# Variants of a minibinder against a Frankiaceae EAL domain-containing protein

Target, an EAL domain-containing protein from Frankiaceae: MTAPSAAAGSPPDLTLVPALYAAFDDGSLRLHFQPEVDLRNGSVPGMEAHPRWQHPERGVLGPAEFMPIAAAAGLVHQVDQWVLRMAVTEARTWHRMAVGTPIRPPRLWVNVDGRQLASPAFVAEVDRLLSGRLLPAGAIGLEFSERDLGLAAPVVPRLLERLRGLGVAIAVESFGTWFGSLAMFDLLPLDLVKLDGVFLRATMRDLEGEAVVAAIARLAHQRRLTVVADGVDTARLAARVVELGCDRAIGPVFCPPVPVEDARMIALGRGRPDRWYRPPARTDDRMGEWVRAAGG

Starting binder: MTRKEIIEEMEKEEKKFLKRYKKLKGTKNPDIRETLLKMTFYFMLAKIIQKYFNDEELQDVYIVFKWSLKELTKRLNELVAQ

This is the structural model for those sequences.
Amino acid sequence: MTAPSAAAGSPPDLTLVPALYAAFDDGSLRLHFQPEVDLRNGSVPGMEAHPRWQHPERGVLGPAEFMPIAAAAGLVHQVDQWVLRMAVTEARTWHRMAVGTPIRPPRLWVNVDGRQLASPAFVAEVDRLLSGRLLPAGAIGLEFSERDLGLAAPVVPRLLERLRGLGVAIAVESFGTWFGSLAMFDLLPLDLVKLDGVFLRATMRDLEGEAVVAAIARLAHQRRLTVVADGVDTARLAARVVELGCDRAIGPVFCPPVPVEDARMIALGRGRPDRWYRPPARTDDRMGEWVRAAGG
Amino acid sequence: MTRKEIIEEMEKEEKKFLKRYKKLKGTKNPDIRETLLKMTFYFMLAKIIQKYFNDEELQDVYIVFKWSLKELTKRLNELVAQ
Repeated sequence: MTAPSAAAGSPPDLTLVPALYAAFDDGSLRLHFQPEVDLRNGSVPGMEAHPRWQHPERGVLGPAEFMPIAAAAGLVHQVDQWVLRMAVTEARTWHRMAVGTPIRPPRLWVNVDGRQLASPAFVAEVDRLLSGRLLPAGAIGLEFSERDLGLAAPVVPRLLERLRGLGVAIAVESFGTWFGSLAMFDLLPLDLVKLDGVFLRATMRDLEGEAVVAAIARLAHQRRLTVVADGVDTARLAARVVELGCDRAIGPVFCPPVPVEDARMIALGRGRPDRWYRPPARTDDRMGEWVRAAGG
Repeated sequence: MTRKEIIEEMEKEEKKFLKRYKKLKGTKNPDIRETLLKMTFYFMLAKIIQKYFNDEELQDVYIVFKWSLKELTKRLNELVAQ
């Protein structure tokens, strides 16, 4: 249910620009949420916010479909700011709902165009948005692509440190899609690296590729980074990334992106939308008890 | 491998790439140009990375380097063959 996609070199469909501009105020933009699952115990320490545009004629459009339109219209900042504002509001809701319970709500991750880090104004905007919200440190995280961080101006590490000073977690996402710049593990104040799903599948073709994932995980862990496997779509891949050192995973094998009502239930530990695959326990039994108990 | 051996292997691979780059740099194919750019940045960053990692870590860096270079070279070969 998508418009003809913009192929390499094809322009985005600009006839959608007026509707996108209106979408910020007419309720057609929504967030869906995808759980980030801890591969050791099946808990949900994080969720990723996914904007959705409910277009009256085109159906539900994801970011891959409408962000090129936003870019052509000069609206990427507005989309990012809208997503961040909605995510902060929702994280606050999760924390309010958790009052009086032992539940610690997941960190809510938001994807941001890293080119916005060219200006200190972005950090001031984040500061303003978080001011007075009474969220604990780490409740919100920002994800920037490997490409954007790899091309980043010399000022970017300082701006990322300022964001961390506001209590914001920092991640590189789509890692492996640009050139696997390991230098950023040392040069940038990151909390999490998210390995791209296409990259992961390419590495899983043979033992040499699998050694790459293990090496990345070891290097990341030496810098105290959490390693997340993205795009995990099979039980076989899920089991393998655990063995190679990934700490968490996101993917349809666990849970697709879900609407806010379902996300709230998951965030408060009240439900799992599907029976999740869980990797075997690391002890003596490769088919550990978590598989039996969790239906995974 | 020792640090010295790793550096020597990276330099050897860079020389091979530069010869190929000279033959291909005039291409009109945008995918070839993008792949050449990625490989250029890759070798530049590989030199910088060596300064930041100790000898033990450099083994893992080399594992990633070798595989990534193989995949970029494979991609370039496929594009040129089209």

Every structure and outcome here came from computational prediction, and none was measured in an experiment.

Variant 1. K66→E scored far below the parent sequence, at this point the starting binder. K66, on binder helix 3, had only grazed the target's E208, and the variant could not be placed reliably on the target. A negative charge near E208 may have been repelled, though so slight a contact does not fully explain the size of the drop.

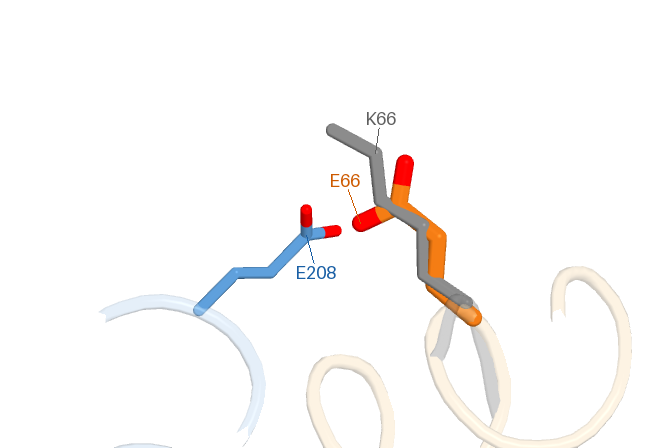
K66→E near target E208, overlaid on the parent's pose, with the old side chain gray, the new one orange and the target's residues blue. Only one of the repeated predictions is pictured each time, with dashes for its possible hydrogen bonds; the text goes by what most predictions agree on, which may be fewer bonds.

Variant 2. E57→Q was predicted to be very harmful. In the parent sequence, E57 on helix 3 lay against target L219 and Q222 and formed a salt bridge with R223. With glutamine, no dependable binding arrangement emerged. The two side chains are nearly the same size, which points to the lost charge as the likely cause.

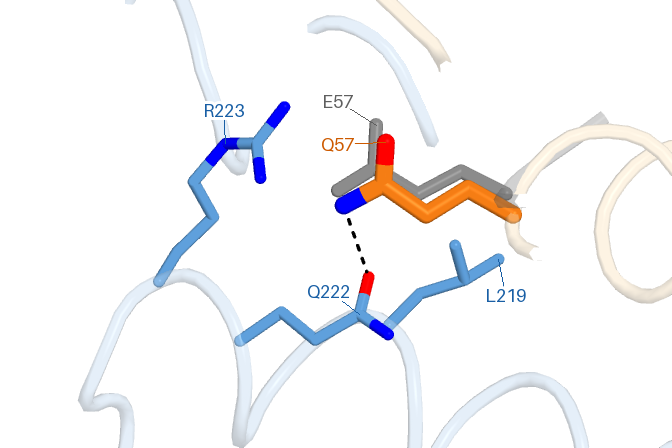
E57→Q with target L219, Q222 and R223.

Variant 3. W67→L scored far below the parent sequence. The tryptophan, on binder helix 3, had covered a broad patch made of target F199, A202, T203, E208, G209 and V212. The leucine variant's position on the target was uncertain. Leucine is also hydrophobic, but it was probably too small to replace the wide indole ring.

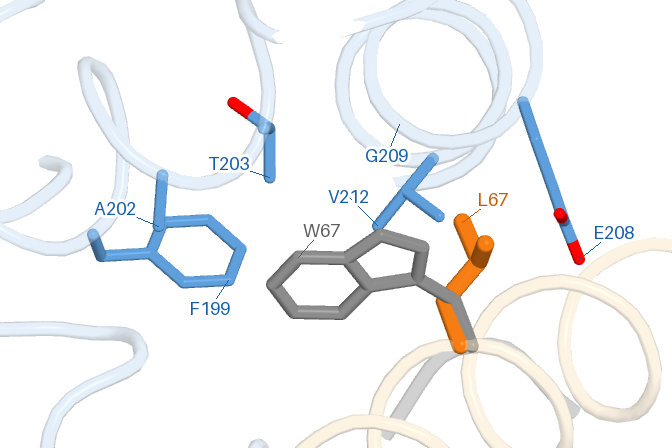
W67→L overlaid on the parent's pose, among target F199, A202, T203, E208, G209 and V212.

Variant 4. Y52→L was predicted to be very helpful. The tyrosine, at the end of binder helix 2, had rested on target D186 and L187. Leucine kept both contacts and also reached A183, suggesting that a compact aliphatic side chain fitted this target helix better than a long ring with a polar tip. This variant became the parent sequence.

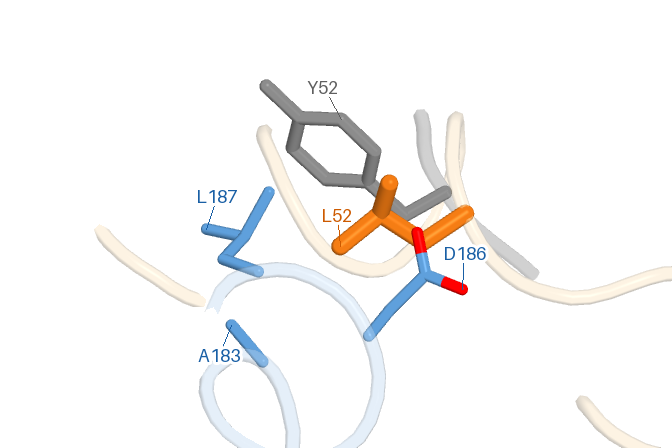
Y52→L beside target A183, D186 and L187.

Variant 5. I49→S scored above the parent sequence. The isoleucine on binder helix 2 had pressed against target A183, whereas serine only brushed L182 and A183. Elsewhere, binder S68 gained a hydrogen bond to the backbone of target F179, and binder E71 came into contact with the same residue. Removing bulk may have let the binder settle more favorably against the target. The swap was carried forward alongside L52.

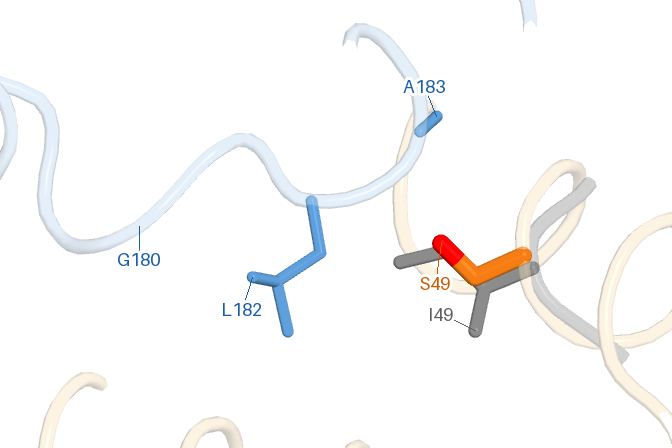
I49→S with target G180, L182 and A183.

Variant 6. V61→Y was predicted to be harmful. Valine on binder helix 3 had touched both L182 and L219 of the target, while tyrosine touched only L182. Binder D60 gained packing against target R218, but binder F41 lost target L151, and binder S68 lost its hydrogen bond to target F179. The large ring probably fitted poorly between the leucines and shifted the interface, and V61 was retained.

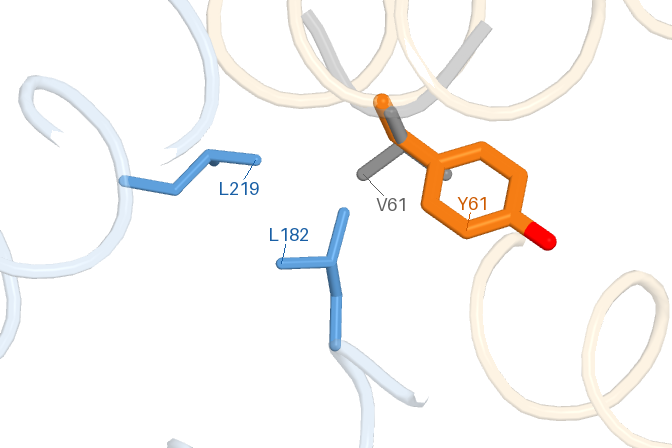
V61→Y next to target L182 and L219.

Variant 7. With L52→E, the binder scored below the parent sequence. Leucine had contacted target A183, D186 and L187. Glutamate kept only D186, bringing two negative charges close together. Repulsion and the loss of nonpolar packing probably both contributed, and the swap was dropped.

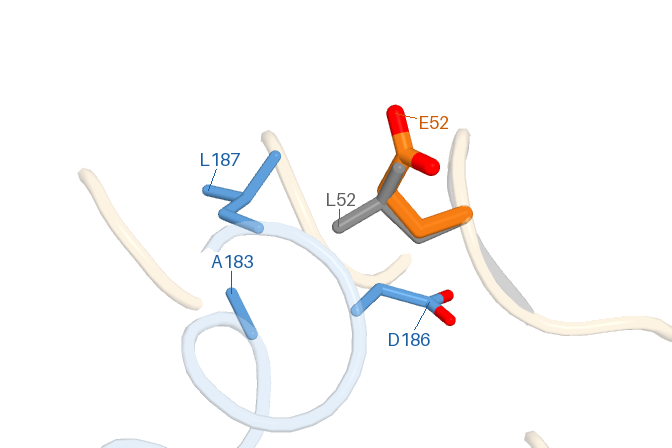
L52→E beside target A183, D186 and L187.

Variant 8. W67→F scored below the parent sequence. Of the target patch under the tryptophan, phenylalanine reached only T203 and V212. Binder F41 also lost contact with target L151, as did binder V64 with target V212. An aromatic ring alone seemed insufficient here, presumably because a single ring could not span the patch.

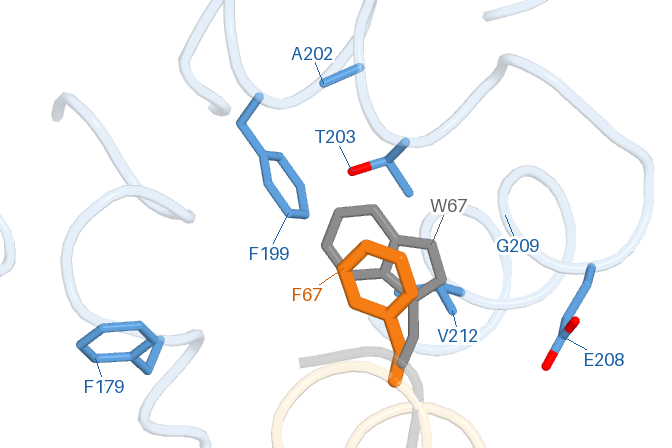
W67→F with target residues including F199, T203, E208 and V212.

Variant 9. K38→Q was predicted to be harmless, scoring about level with the parent sequence. At this position on binder helix 2, both lysine and glutamine leaned on target W178, so the contact apparently did not depend on a positive charge. The parent sequence kept K38.

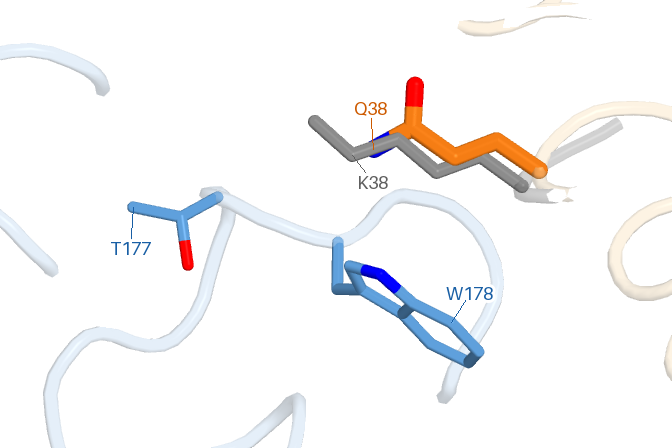
K38→Q near target T177 and W178.

Variant 10. L52→Y, a return to the starting residue, scored far below the parent sequence. Tyrosine still touched target D186 and L187, and a backbone hydrogen bond to target R223 appeared. However, the contact with A183 was lost, and binder E71 no longer met target F179. This agreed with variant 4: leucine was strongly favored over tyrosine whether binder position 49 held isoleucine or serine.

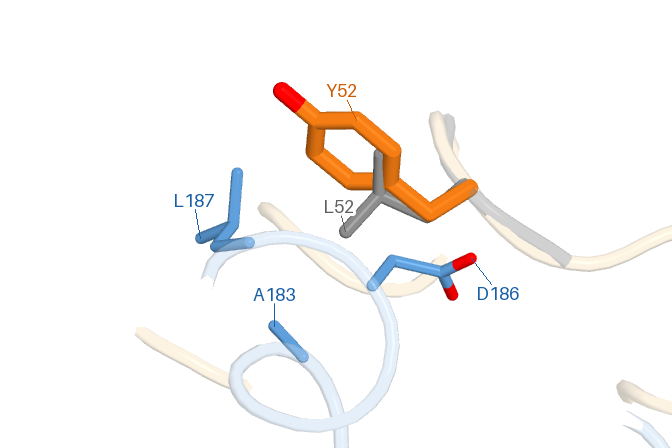
L52→Y beside target A183, D186 and L187.

Variant 11. W67→I was predicted to be severely harmful. The tryptophan had reached across the target from F199 to V212, but the isoleucine variant gave no trustworthy complex from which to read contacts. As with leucine, a small branched side chain probably offered too little surface for this patch.

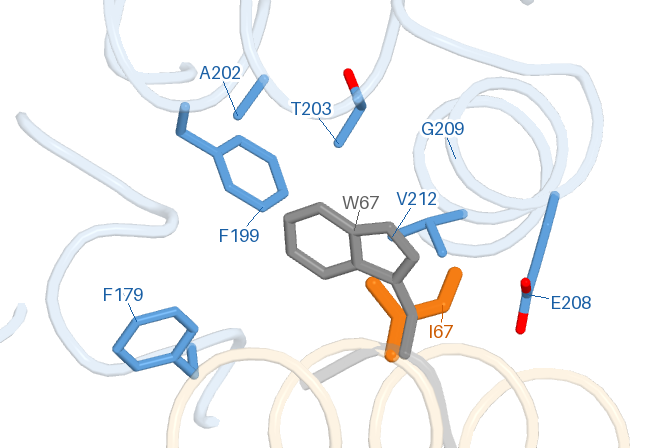
W67→I overlaid on the parent's pose, with target residues including F199, A202, T203 and V212.

Variant 12. E57→Q, now made in the parent sequence carrying S49 and L52, was predicted to be harmful. Glutamine stayed against target L219 and Q222 and formed a hydrogen bond to Q222, but the salt bridge with R223 was gone. The neutral bond apparently did not make up for the charge pair. The penalty was smaller than in variant 2, perhaps because the swaps retained since then helped hold the binder in place.

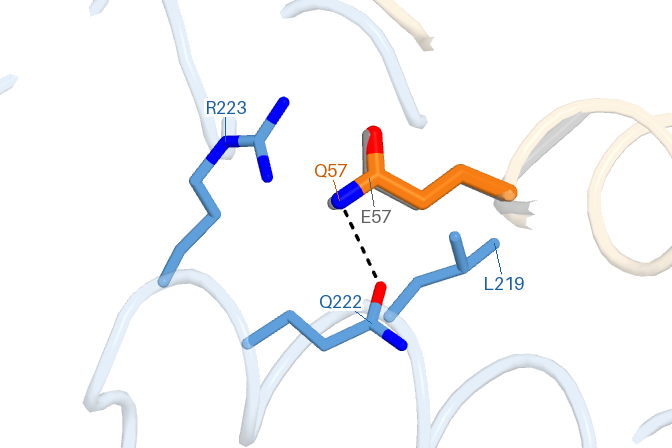
E57→Q among target L219, Q222 and R223.

Variant 13. F53→L scored far below the parent sequence. From the loop between binder helices 2 and 3, the phenylalanine had contacted target L182, L219 and R223. With leucine, the binding mode could not be modelled with confidence. The ring's reach and flat face may have been needed to bridge these separate stretches of the target.

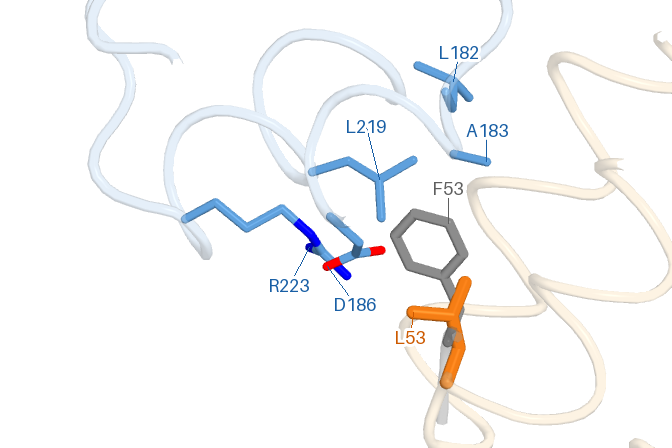
F53→L with target L182, A183, D186, L219 and R223.

Variant 14. W67→Y was predicted to be very harmful. Like phenylalanine, tyrosine kept only target T203 and V212 from the tryptophan's patch. Binder K38 gained a contact with target F179, but binder F41, V64 and S68 lost their packing against target L151, V212 and F179, respectively. Reduced coverage again seemed the likely cause, although the contacts do not clearly explain why tyrosine fared worse than phenylalanine.

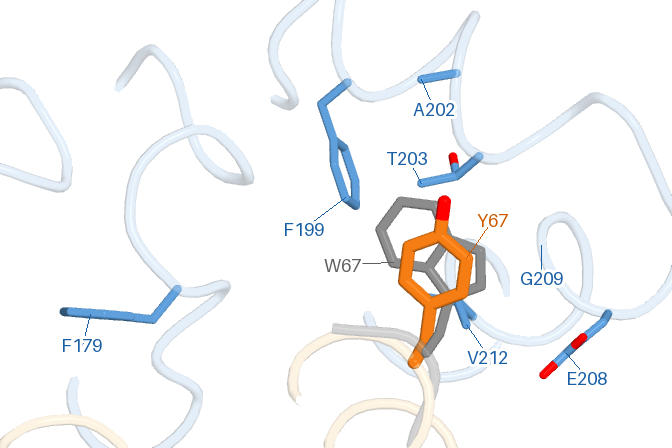
W67→Y with target residues including F179, F199, T203 and V212.

Variant 15. L45→D scored above the parent sequence. Leucine on binder helix 2 had touched only target S181. Aspartate contacted F179, S181 and A183, and formed hydrogen bonds to S181 and to the backbone of L182 and A183. Those last two residues begin a target helix, so the carboxylate probably capped its exposed backbone NH groups. This apparently outweighed the loss of the contacts that binder S68 and E71 had made with target F179, and the swap was kept.

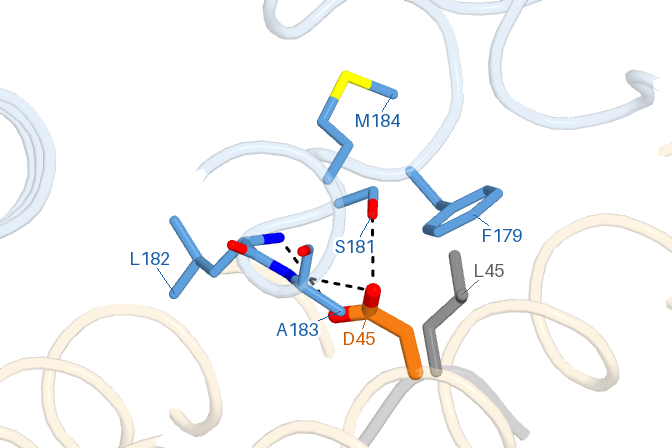
L45→D with target F179, S181, L182, A183 and M184.

The best design overall was variant 15, which carried L45→D + I49→S + Y52→L. It scored far above the starting binder, and its interface was predicted with confidence.

Final binder: MTRKEIIEEMEKEEKKFLKRYKKLKGTKNPDIRETLLKMTFYFMDAKISQKLFNDEELQDVYIVFKWSLKELTKRLNELVAQ

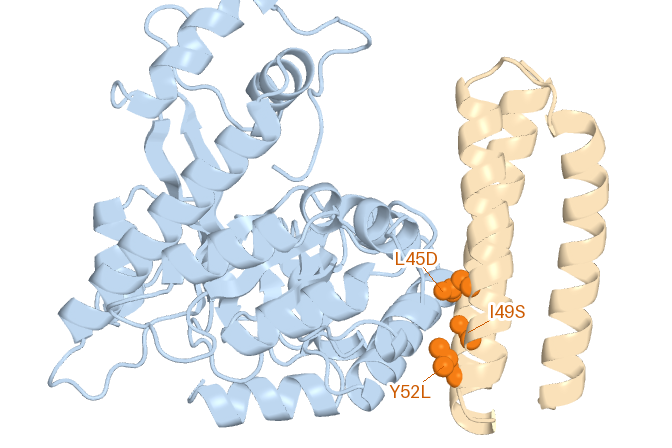
The whole final complex, with the target pale blue, the binder pale orange and the side chains of L45→D + I49→S + Y52→L as orange spheres.

For this target, the predictions favored a hydrophobic center with closely matched side chains. On the binder, that meant tryptophan at 67 across the target patch around F199, T203 and V212, phenylalanine at 53 and valine at 61 against target L182 and L219, and leucine at 52 against target A183 and L187. Binder F41, Y42, I63 and V64 added further packing but were never varied.

Polar residues were favored where the target offered a specific partner: aspartate at binder position 45 for target S181 and the adjoining helix backbone, and glutamate at 57 for target R223. A small serine was preferred to isoleucine at 49, while 38 accepted lysine or glutamine. Binder E34, D60 and K70 formed modelled salt bridges with target R147, R218 and E208, respectively, though no variant tested their value.

The predictions argued against shrinking the binder's aromatic residues at 53 or 67, placing tyrosine at 52 or 61, removing the charge at 57, and putting glutamate at 52 or 66, near the target's acidic D186 and E208.